# Redesigning a minibinder for the glycine cleavage system H protein

The target is the glycine cleavage system H protein of Escherichia coli.

Target sequence: MSNVPAELKYSKEHEWLRKEADGTYTVGITEHAQELLGDMVFVDLPEVGATVSAGDDCAVAESVKAASDIYAPVSGEIVAVNDALSDSPELVNSEPYAGGWIFKIKASDESELESLLDATAYEALLEDE

Starting binder sequence: SRFAYLKTLEERLRMYEELLERFRRGEAYEDMVEFLRFMAKEYYGTPEYRRYLERFREVRAELQ

The two are predicted to dock like this:
């Protein structure tokens, strides 16, 4: 059974979003997404300072089986990336909601959060797939 | 890492080519995962890391 933390927001592309105390958002891929991809060997991180629009591909998660684009769940500026993933990509597999975070974004349009799924809606999406 | 006994880049590249051949035959999945992660820890940010990752991508694409 996939872990879906109740406090996060989710995209239909299996990204999660957590609001931080400083108002930025941390983004990663869900437990379900890392299970589908398999053993991670590389993460192509975005550049800090890049501006993205919601739905833009901004990172790549690469396993032995496949590569998958990671899409920005909201528009904004990339303000941090998880440098640990450069030499420890397995954190995406072992700690998808903790040490496996991928980037942080400063949202330019907070209303876009209204389009994201809460945990209950995301769980329903997983059951329909 | 199980590959830490390999001390030089030349030794590591020889192991890599052997693993790639086994991987083409549908073998050595776990060894390839571990080797690529080992190389990331050792060569992150170098031209060598990017080159062997690109070679893996080519082999993976051939199998699909």
């Amino acid at each position: 059974m996939s872990n879906v933390p109740a406090e996060l927001k989710y995209s239909k592309e299996h990204e999660w979003l957590r609001k931080e105390a400083d108002g930025t958002y941390t983004v990663g891929i869900t437990e379900h997404a890392q299970e589908l991809l398999g053993d991670m060997v590389f993460v192509d991180l975005p550049e800090v300072g890049a501006t993205v629009s919601a739905g833009d591909d901004c990172a790549v998660a690469e396993s032995v089986k496949a590569a998958s684009d990671i899409y920005a769940p909201v528009s904004g500026e990339i303000v941090a990336v998880n440098d640990a993933l450069s030499d420890s990509p397995e954190l995406v597999n072992s700690e998808p909601y903790a040490g496996g975070w991928i980037f942080k974004i400063k949202a330019s349009d907070e209303s876009e959060l209204e389009s994201l799924l809460d945990a209950t809606a995301y769980e329903a999406l997983l059951e329909d797939e | 890492s199980r590959f830490a006994y390999l001390k030089t880049l030349e030794e590591r590249l020889r192991m890599y080519e052997e693993l790639l051949e086994r991987f083409r035959r549908g073998e050595a999945y776990e060894d390839m995962v571990e080797f690529l992660r080992f190389m990331a820890k050792e060569y992150y940010g170098t031209p060598e890391y990017r080159r062997y990752l690109e070679r893996f991508r080519e082999v993976r694409a051939e199998l699909q």

Nothing here is measured in a lab: the structures are computed, and each effect is judged from the predicted interface.

## Step 1: p.Phe56Met

Phe56, in the binder's third helix, rests against target Val64. What happens when p.Phe56Met trades its ring for a flexible chain?

Result: The variant comes out behind in the prediction, and Phe56 stays. The binder can no longer be placed on the target with confidence, so the new contacts are unknown. The rigid ring may give Val64 a better surface to lean on.

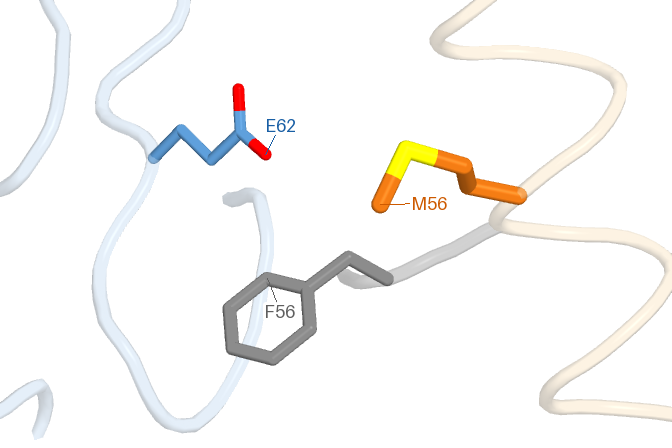
Binder substitution p.Phe56Met, with the old binder laid onto the new pose, showing the old side chain in gray, the new one in orange and target Glu62 in blue. Here and below, any dashes link polar atoms that lie close in one sampled model; the discussion ignores those that don't recur across predictions.

## Step 2: p.Ala40Ile

Ala40, in the binder's second helix, only grazes target Ser86 and Asp87. How does the bulkier p.Ala40Ile fare?

Result: The prediction is about level, and alanine stays. Ile40 settles against target Ser86, but binder Lys41 loses its hydrogen bonds to target Asp87 and Ser88, and binder Tyr49 leaves target Phe42. The gain and losses may cancel.

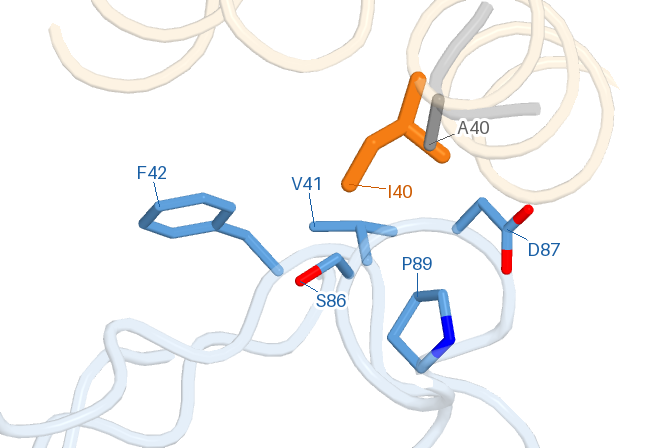
Binder substitution p.Ala40Ile among target Val41, Phe42, Ser86, Asp87 and Pro89.

## Step 3: p.Tyr29Lys and p.Tyr49Phe

Binder Tyr29, in helix 2, hydrogen-bonds to target Asp39 and touches target Val64, while Tyr49, in helix 3, lies against target Phe42. What do p.Tyr29Lys and p.Tyr49Phe do together?

Result: The predicted effect is neutral, and neither is kept. Lys29 still touches target Val64 but forms no salt bridge with Asp39, despite their opposite charges. Phe49 keeps its contact with target Phe42. Neither tyrosine hydroxyl appears essential.

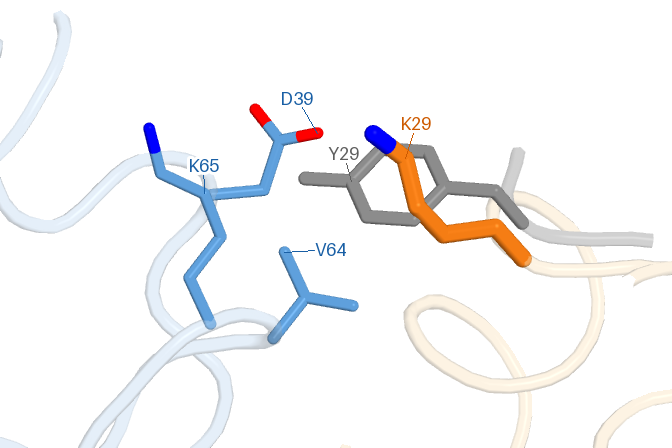
Binder substitution p.Tyr29Lys beside target Asp39, Val64 and Lys65.

## Step 4: p.Val33Ile

Binder Val33, in helix 2, sits against target Asp39 and Val64. What difference does the extra carbon of p.Val33Ile make?

Result: The predicted effect is negative, so valine remains. Ile33 additionally reaches target Val41, while binder Arg37 and Lys41 lose hydrogen bonds to target Asn93 and Asp87, respectively. The larger side chain may nudge the helix, though the contacts leave the cause uncertain.

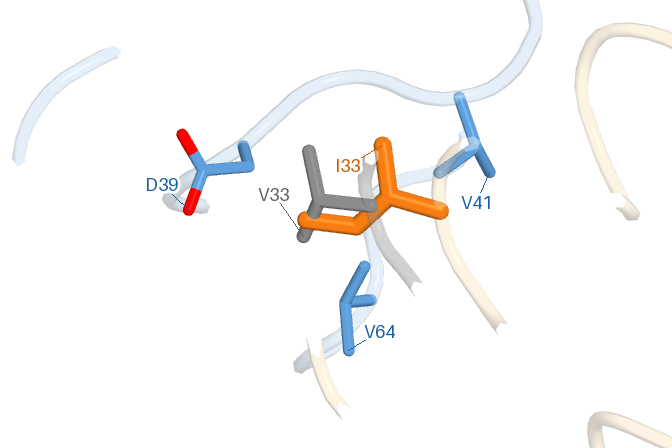
Binder substitution p.Val33Ile with target Asp39, Val41 and Val64.

## Step 5: p.Tyr44Asn and p.Arg57His

Tyr44, in a binder loop, touches target Ser86, and Arg57, in helix 3, forms a salt bridge with target Glu62. What follows from p.Tyr44Asn with p.Arg57His?

Result: The pair comes out ahead in the prediction and becomes the best design so far. The binder shifts on the target. Asn44 meets target Phe42, and His57 lies along target Val64 and Lys65, hydrogen-bonding to the backbone of Ser63 and Val64. Binder Arg37 picks up target Val41 and Pro89, and binder Ala40 reaches target Phe42. The new seating may be the benefit, but neither substitution can be credited alone.

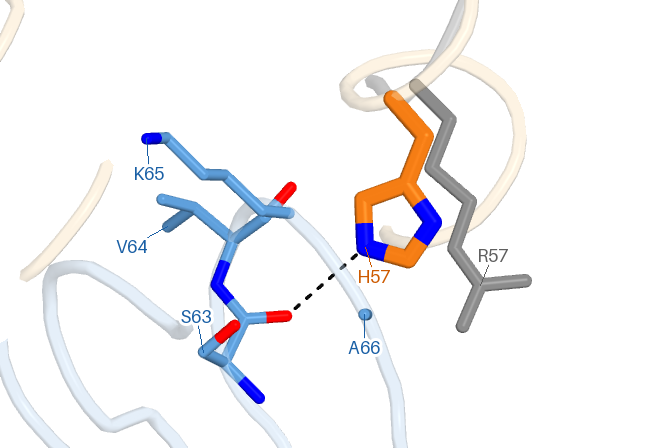
Binder substitution p.Arg57His near target Ser63, Val64, Lys65 and Ala66, with the old binder laid onto the new pose.

## Step 6: p.Arg60Phe

In this pose, binder Arg60 of helix 3 touches only target Val64. How does the aromatic replacement p.Arg60Phe compare?

Result: It edges slightly ahead in the prediction and is carried forward. Phe60 covers target Val64 and Lys65, and binder His57 gains contact with target Ala66. The arginine no longer had a salt bridge to the target, so a ring probably suits these carbon-rich side chains a little better.

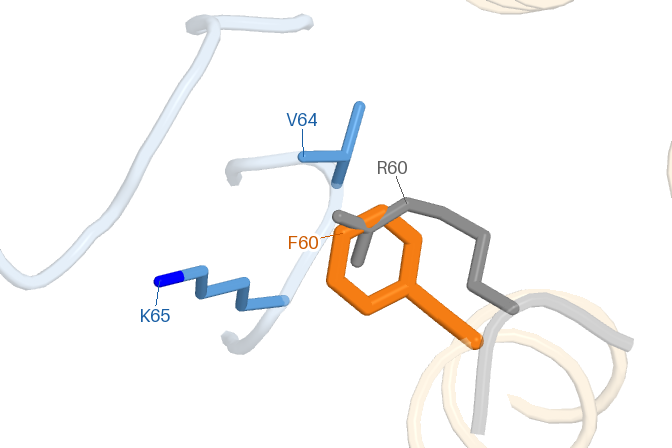
Binder substitution p.Arg60Phe next to target Val64 and Lys65.

## Step 7: p.Arg37Ile and p.Phe56Met

Binder Arg37, in helix 2, lies across target Val41 and Pro89, hydrogen-bonds to the Met40 backbone and forms a salt bridge with Glu90. Binder Phe56 still touches target Val64. What is the effect of p.Arg37Ile with p.Phe56Met?

Result: This design falls far behind in the prediction and is dropped. Ile37 keeps the contacts with target Val41 and Pro89 but cannot make the polar ones, and Met56 still meets target Val64. Losing arginine's charged tip is a plausible cause, although p.Phe56Met was unfavorable alone and may share the blame.

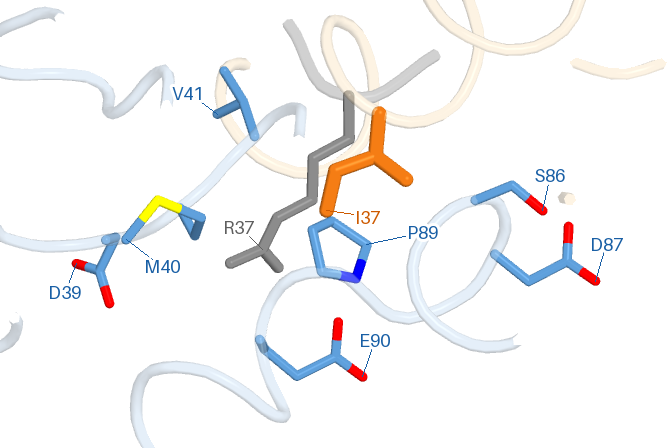
Binder substitution p.Arg37Ile among target residues including Met40, Val41, Pro89 and Glu90.

## Step 8: p.Glu17Asp, p.His57Arg and p.Phe60Ile

Binder Glu17, in helix 1, has no lasting contact with the target. His57 hydrogen-bonds to the target's Ser63 backbone and runs along Val64 to Ala66, while binder Phe60 covers target Val64 and Lys65. How do p.Glu17Asp, p.His57Arg and p.Phe60Ile fare as a set?

Result: The predicted effect is positive, and all three enter the best design so far. Arg57 forms a salt bridge with target Glu62 and hydrogen-bonds to the backbone of Ser63 and Ala66. Ile60 touches only target Val64, and Asp17 stays out of the interface. Arginine's ability to engage both an acid and backbone carbonyls is an appealing explanation, but it is not tested separately.

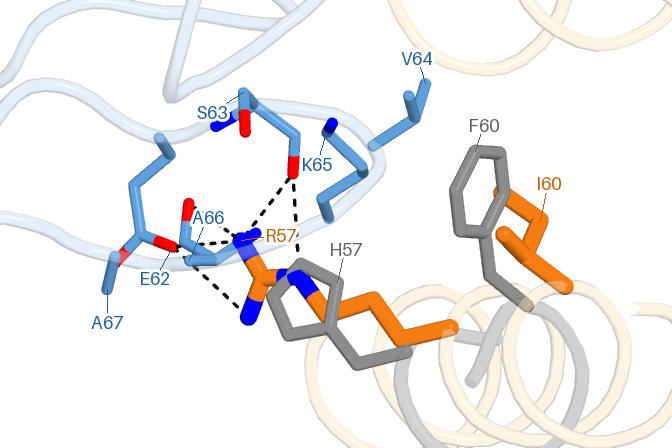
Binder substitutions p.His57Arg and p.Phe60Ile along the target stretch from Glu62 to Ala67.

## Step 9: p.Asn44Tyr and p.Ile60Tyr

Binder Asn44 touches target Phe42, and binder Ile60 touches target Val64. What happens when p.Asn44Tyr and p.Ile60Tyr put tyrosine at both positions?

Result: The prediction puts the pair ahead, and both are kept. Tyr44, which touched target Ser86 in the starting pose, now lies against target Phe42, Asp44 and Glu62 and hydrogen-bonds to Glu62. Tyr60 spans target Val64 and Lys65. Either ring could supply the gain, and Tyr44 shows how a residue's role can change once the binder moves.

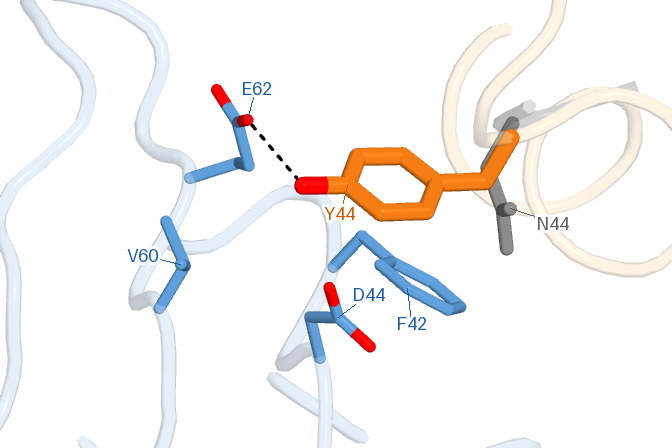
Binder substitution p.Asn44Tyr with target Phe42, Asp44, Val60 and Glu62.

## Step 10: p.Tyr60Ile

Binder Tyr60 rests on target Val64 and Lys65. What does reversing it alone, with p.Tyr60Ile, reveal?

Result: The two designs roughly tie in the prediction, so Tyr60 stays. Ile60 merely brushes target Val64, while binder Val33 and Arg57 gain contacts there. The ring at position 60 seems dispensable, which points to Tyr44 as the main source of the previous gain.

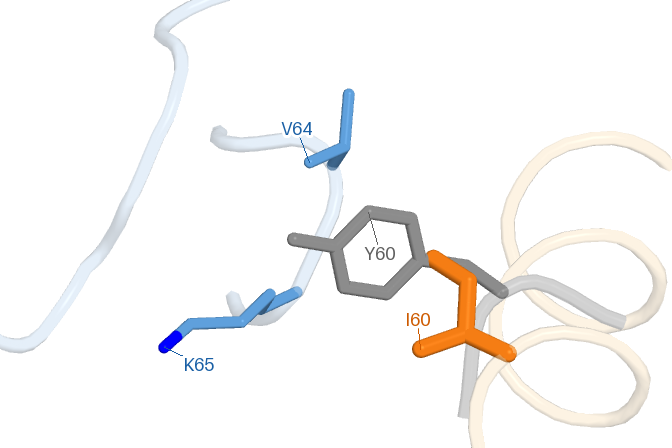
Binder substitution p.Tyr60Ile beside target Val64 and Lys65.

## Step 11: p.Tyr44Leu

Binder Tyr44 touches target Phe42 and Asp44 and hydrogen-bonds to Glu62. How does the purely nonpolar p.Tyr44Leu do in this loop?

Result: Leucine comes out behind in the prediction and is discarded. It keeps the contact with target Phe42 but reaches neither Asp44 nor Glu62. This partly aromatic, partly acidic patch probably favors tyrosine for its long ring tipped with a hydrogen-bond donor.

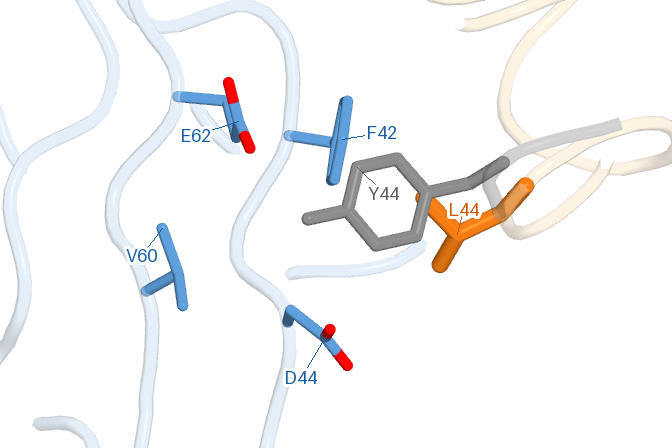
Binder substitution p.Tyr44Leu facing target Phe42, Asp44, Val60 and Glu62.

## Step 12: p.Tyr29Gly

Binder Tyr29 still hydrogen-bonds to target Asp39 and leans on target Val64. What if p.Tyr29Gly removes the side chain altogether?

Result: The prediction hardly moves, and tyrosine is retained. Gly29 makes no consistent contact with the target, while binder Val33 now meets target Val64, perhaps compensating. As in step 3, the hydrogen bond to Asp39 appears to add little.

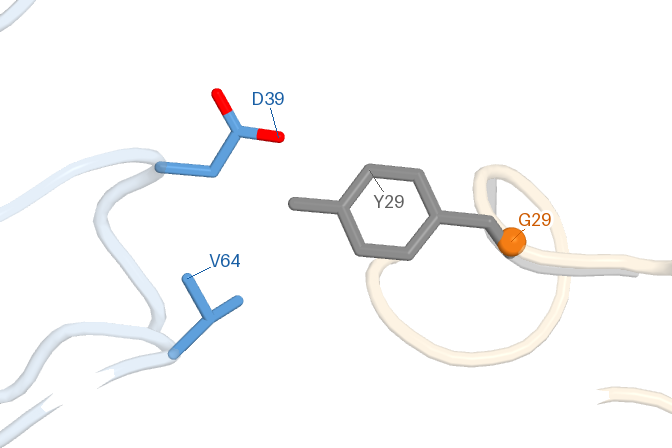
Binder substitution p.Tyr29Gly near target Asp39 and Val64.

## Step 13: p.Tyr49Phe

Binder Tyr49 now only skims target Val41. What comes of removing its hydroxyl with p.Tyr49Phe?

Result: The predicted effect is slightly positive, making this the best design so far. Phe49 touches target Val41 just as lightly, so the contacts do not explain the small gain.

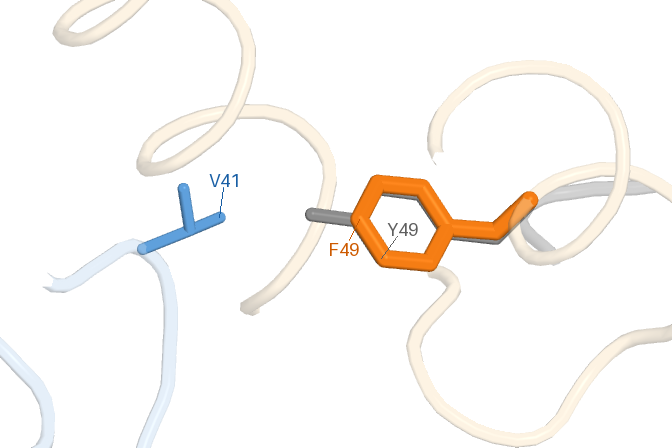
Binder substitution p.Tyr49Phe with target Val41.

## Step 14: p.Arg37Tyr

Binder Arg37 lies over target Val41 and Pro89, with a hydrogen bond to the Met40 backbone and a salt bridge to Glu90. How does p.Arg37Tyr, which is polar but uncharged, compare?

Result: The predicted effect is strongly negative, and arginine stays. Tyr37 still covers target Val41 and Pro89 and even hydrogen-bonds to Glu90, but the salt bridge and backbone hydrogen bond are gone. Binder Leu36 also loses target Val41. Together with step 7, this suggests that packing cannot replace arginine's charged, hydrogen-bonding tip here.

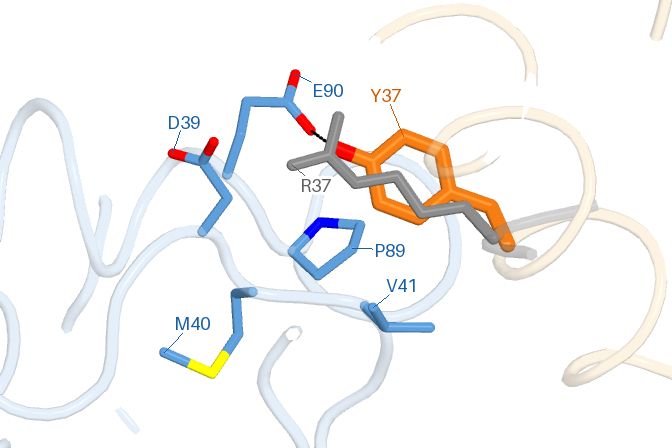
Binder substitution p.Arg37Tyr among target Asp39, Met40, Val41, Pro89 and Glu90.

## Step 15: p.Ala40Phe

Binder Ala40 sits against target Phe42. What happens when p.Ala40Phe sets another ring beside it?

Result: The variant lands behind in the prediction, so alanine remains. Phe40 touches target Val41 and Phe42, but binder Leu36 loses target Val41 and binder Leu53 loses target Glu62. The ring may win its contacts by holding its neighbors away from the surface.

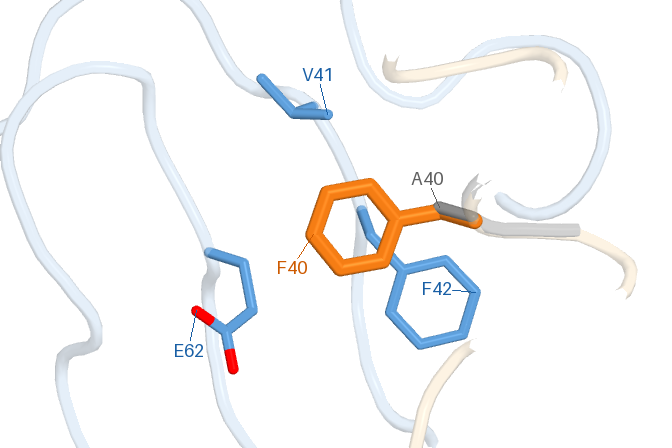
Binder substitution p.Ala40Phe next to target Val41, Phe42 and Glu62.

## Step 16: p.Tyr29Leu and p.Tyr60Lys

Binder Tyr29 contacts target Asp39 and Val64, and binder Tyr60 contacts target Val64 and Lys65. What do p.Tyr29Leu and p.Tyr60Lys do in combination?

Result: They come out far behind in the prediction, and neither is kept. Leu29 has no stable hold on the target, Lys60 scarcely reaches target Val64, and binder Arg50 loses its salt bridge with target Glu62. Each tyrosine was replaceable by a different residue earlier, so losing both may leave Val64 too exposed, or Lys60 may be repelled by target Lys65. This step cannot separate those possibilities.

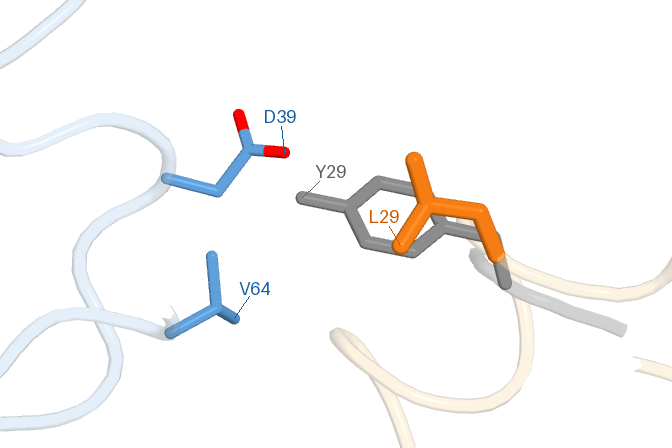
Binder substitution p.Tyr29Leu beside target Asp39 and Val64.

## The final design

The best design overall comes from step 13 and finishes far ahead of the start in the prediction, with a confidently modelled interface.

Final binder sequence: SRFAYLKTLEERLRMYDELLERFRRGEAYEDMVEFLRFMAKEYYGTPEFRRYLERFREVYAELQ

Because binder positions 44 and 57 return to their original residues, the net substitutions are only p.Glu17Asp, p.Tyr49Phe and p.Arg60Tyr. The restored Tyr44 and Arg57 nevertheless make contacts they lacked at the start.

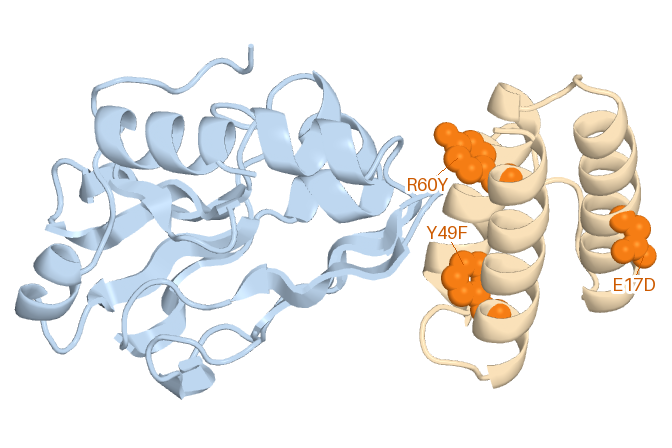
The final complex, with the target in pale blue, the binder in pale orange and the side chains that differ from the start as orange spheres.

## What this target wants from a binder

The predictions favor positive side chains that meet the target's acids and its exposed backbone. The clearest case is binder Arg37, which engages target Glu90 and Met40. Binder Arg57 appears to do a similar job at target Glu62, Ser63 and Ala66. Binder Lys41 and Arg50 add salt bridges to target Asp87 and Glu62, respectively, though neither is tested by substitution.

They also favor tyrosine at binder position 44, bridging target Phe42 and Glu62, and phenylalanine at position 56, against target Val64. Binder position 60 does well with an aromatic residue or isoleucine, position 49 leans slightly toward phenylalanine, and position 29 tolerates even glycine while Tyr60 is present.

The predictions argue against uncharged replacements for Arg37, leucine at 44, methionine at 56, and leucine at 29 combined with lysine at 60. They also favor keeping binder Val33 and Ala40 small: the larger side chains tried there make new contacts, but none comes out ahead.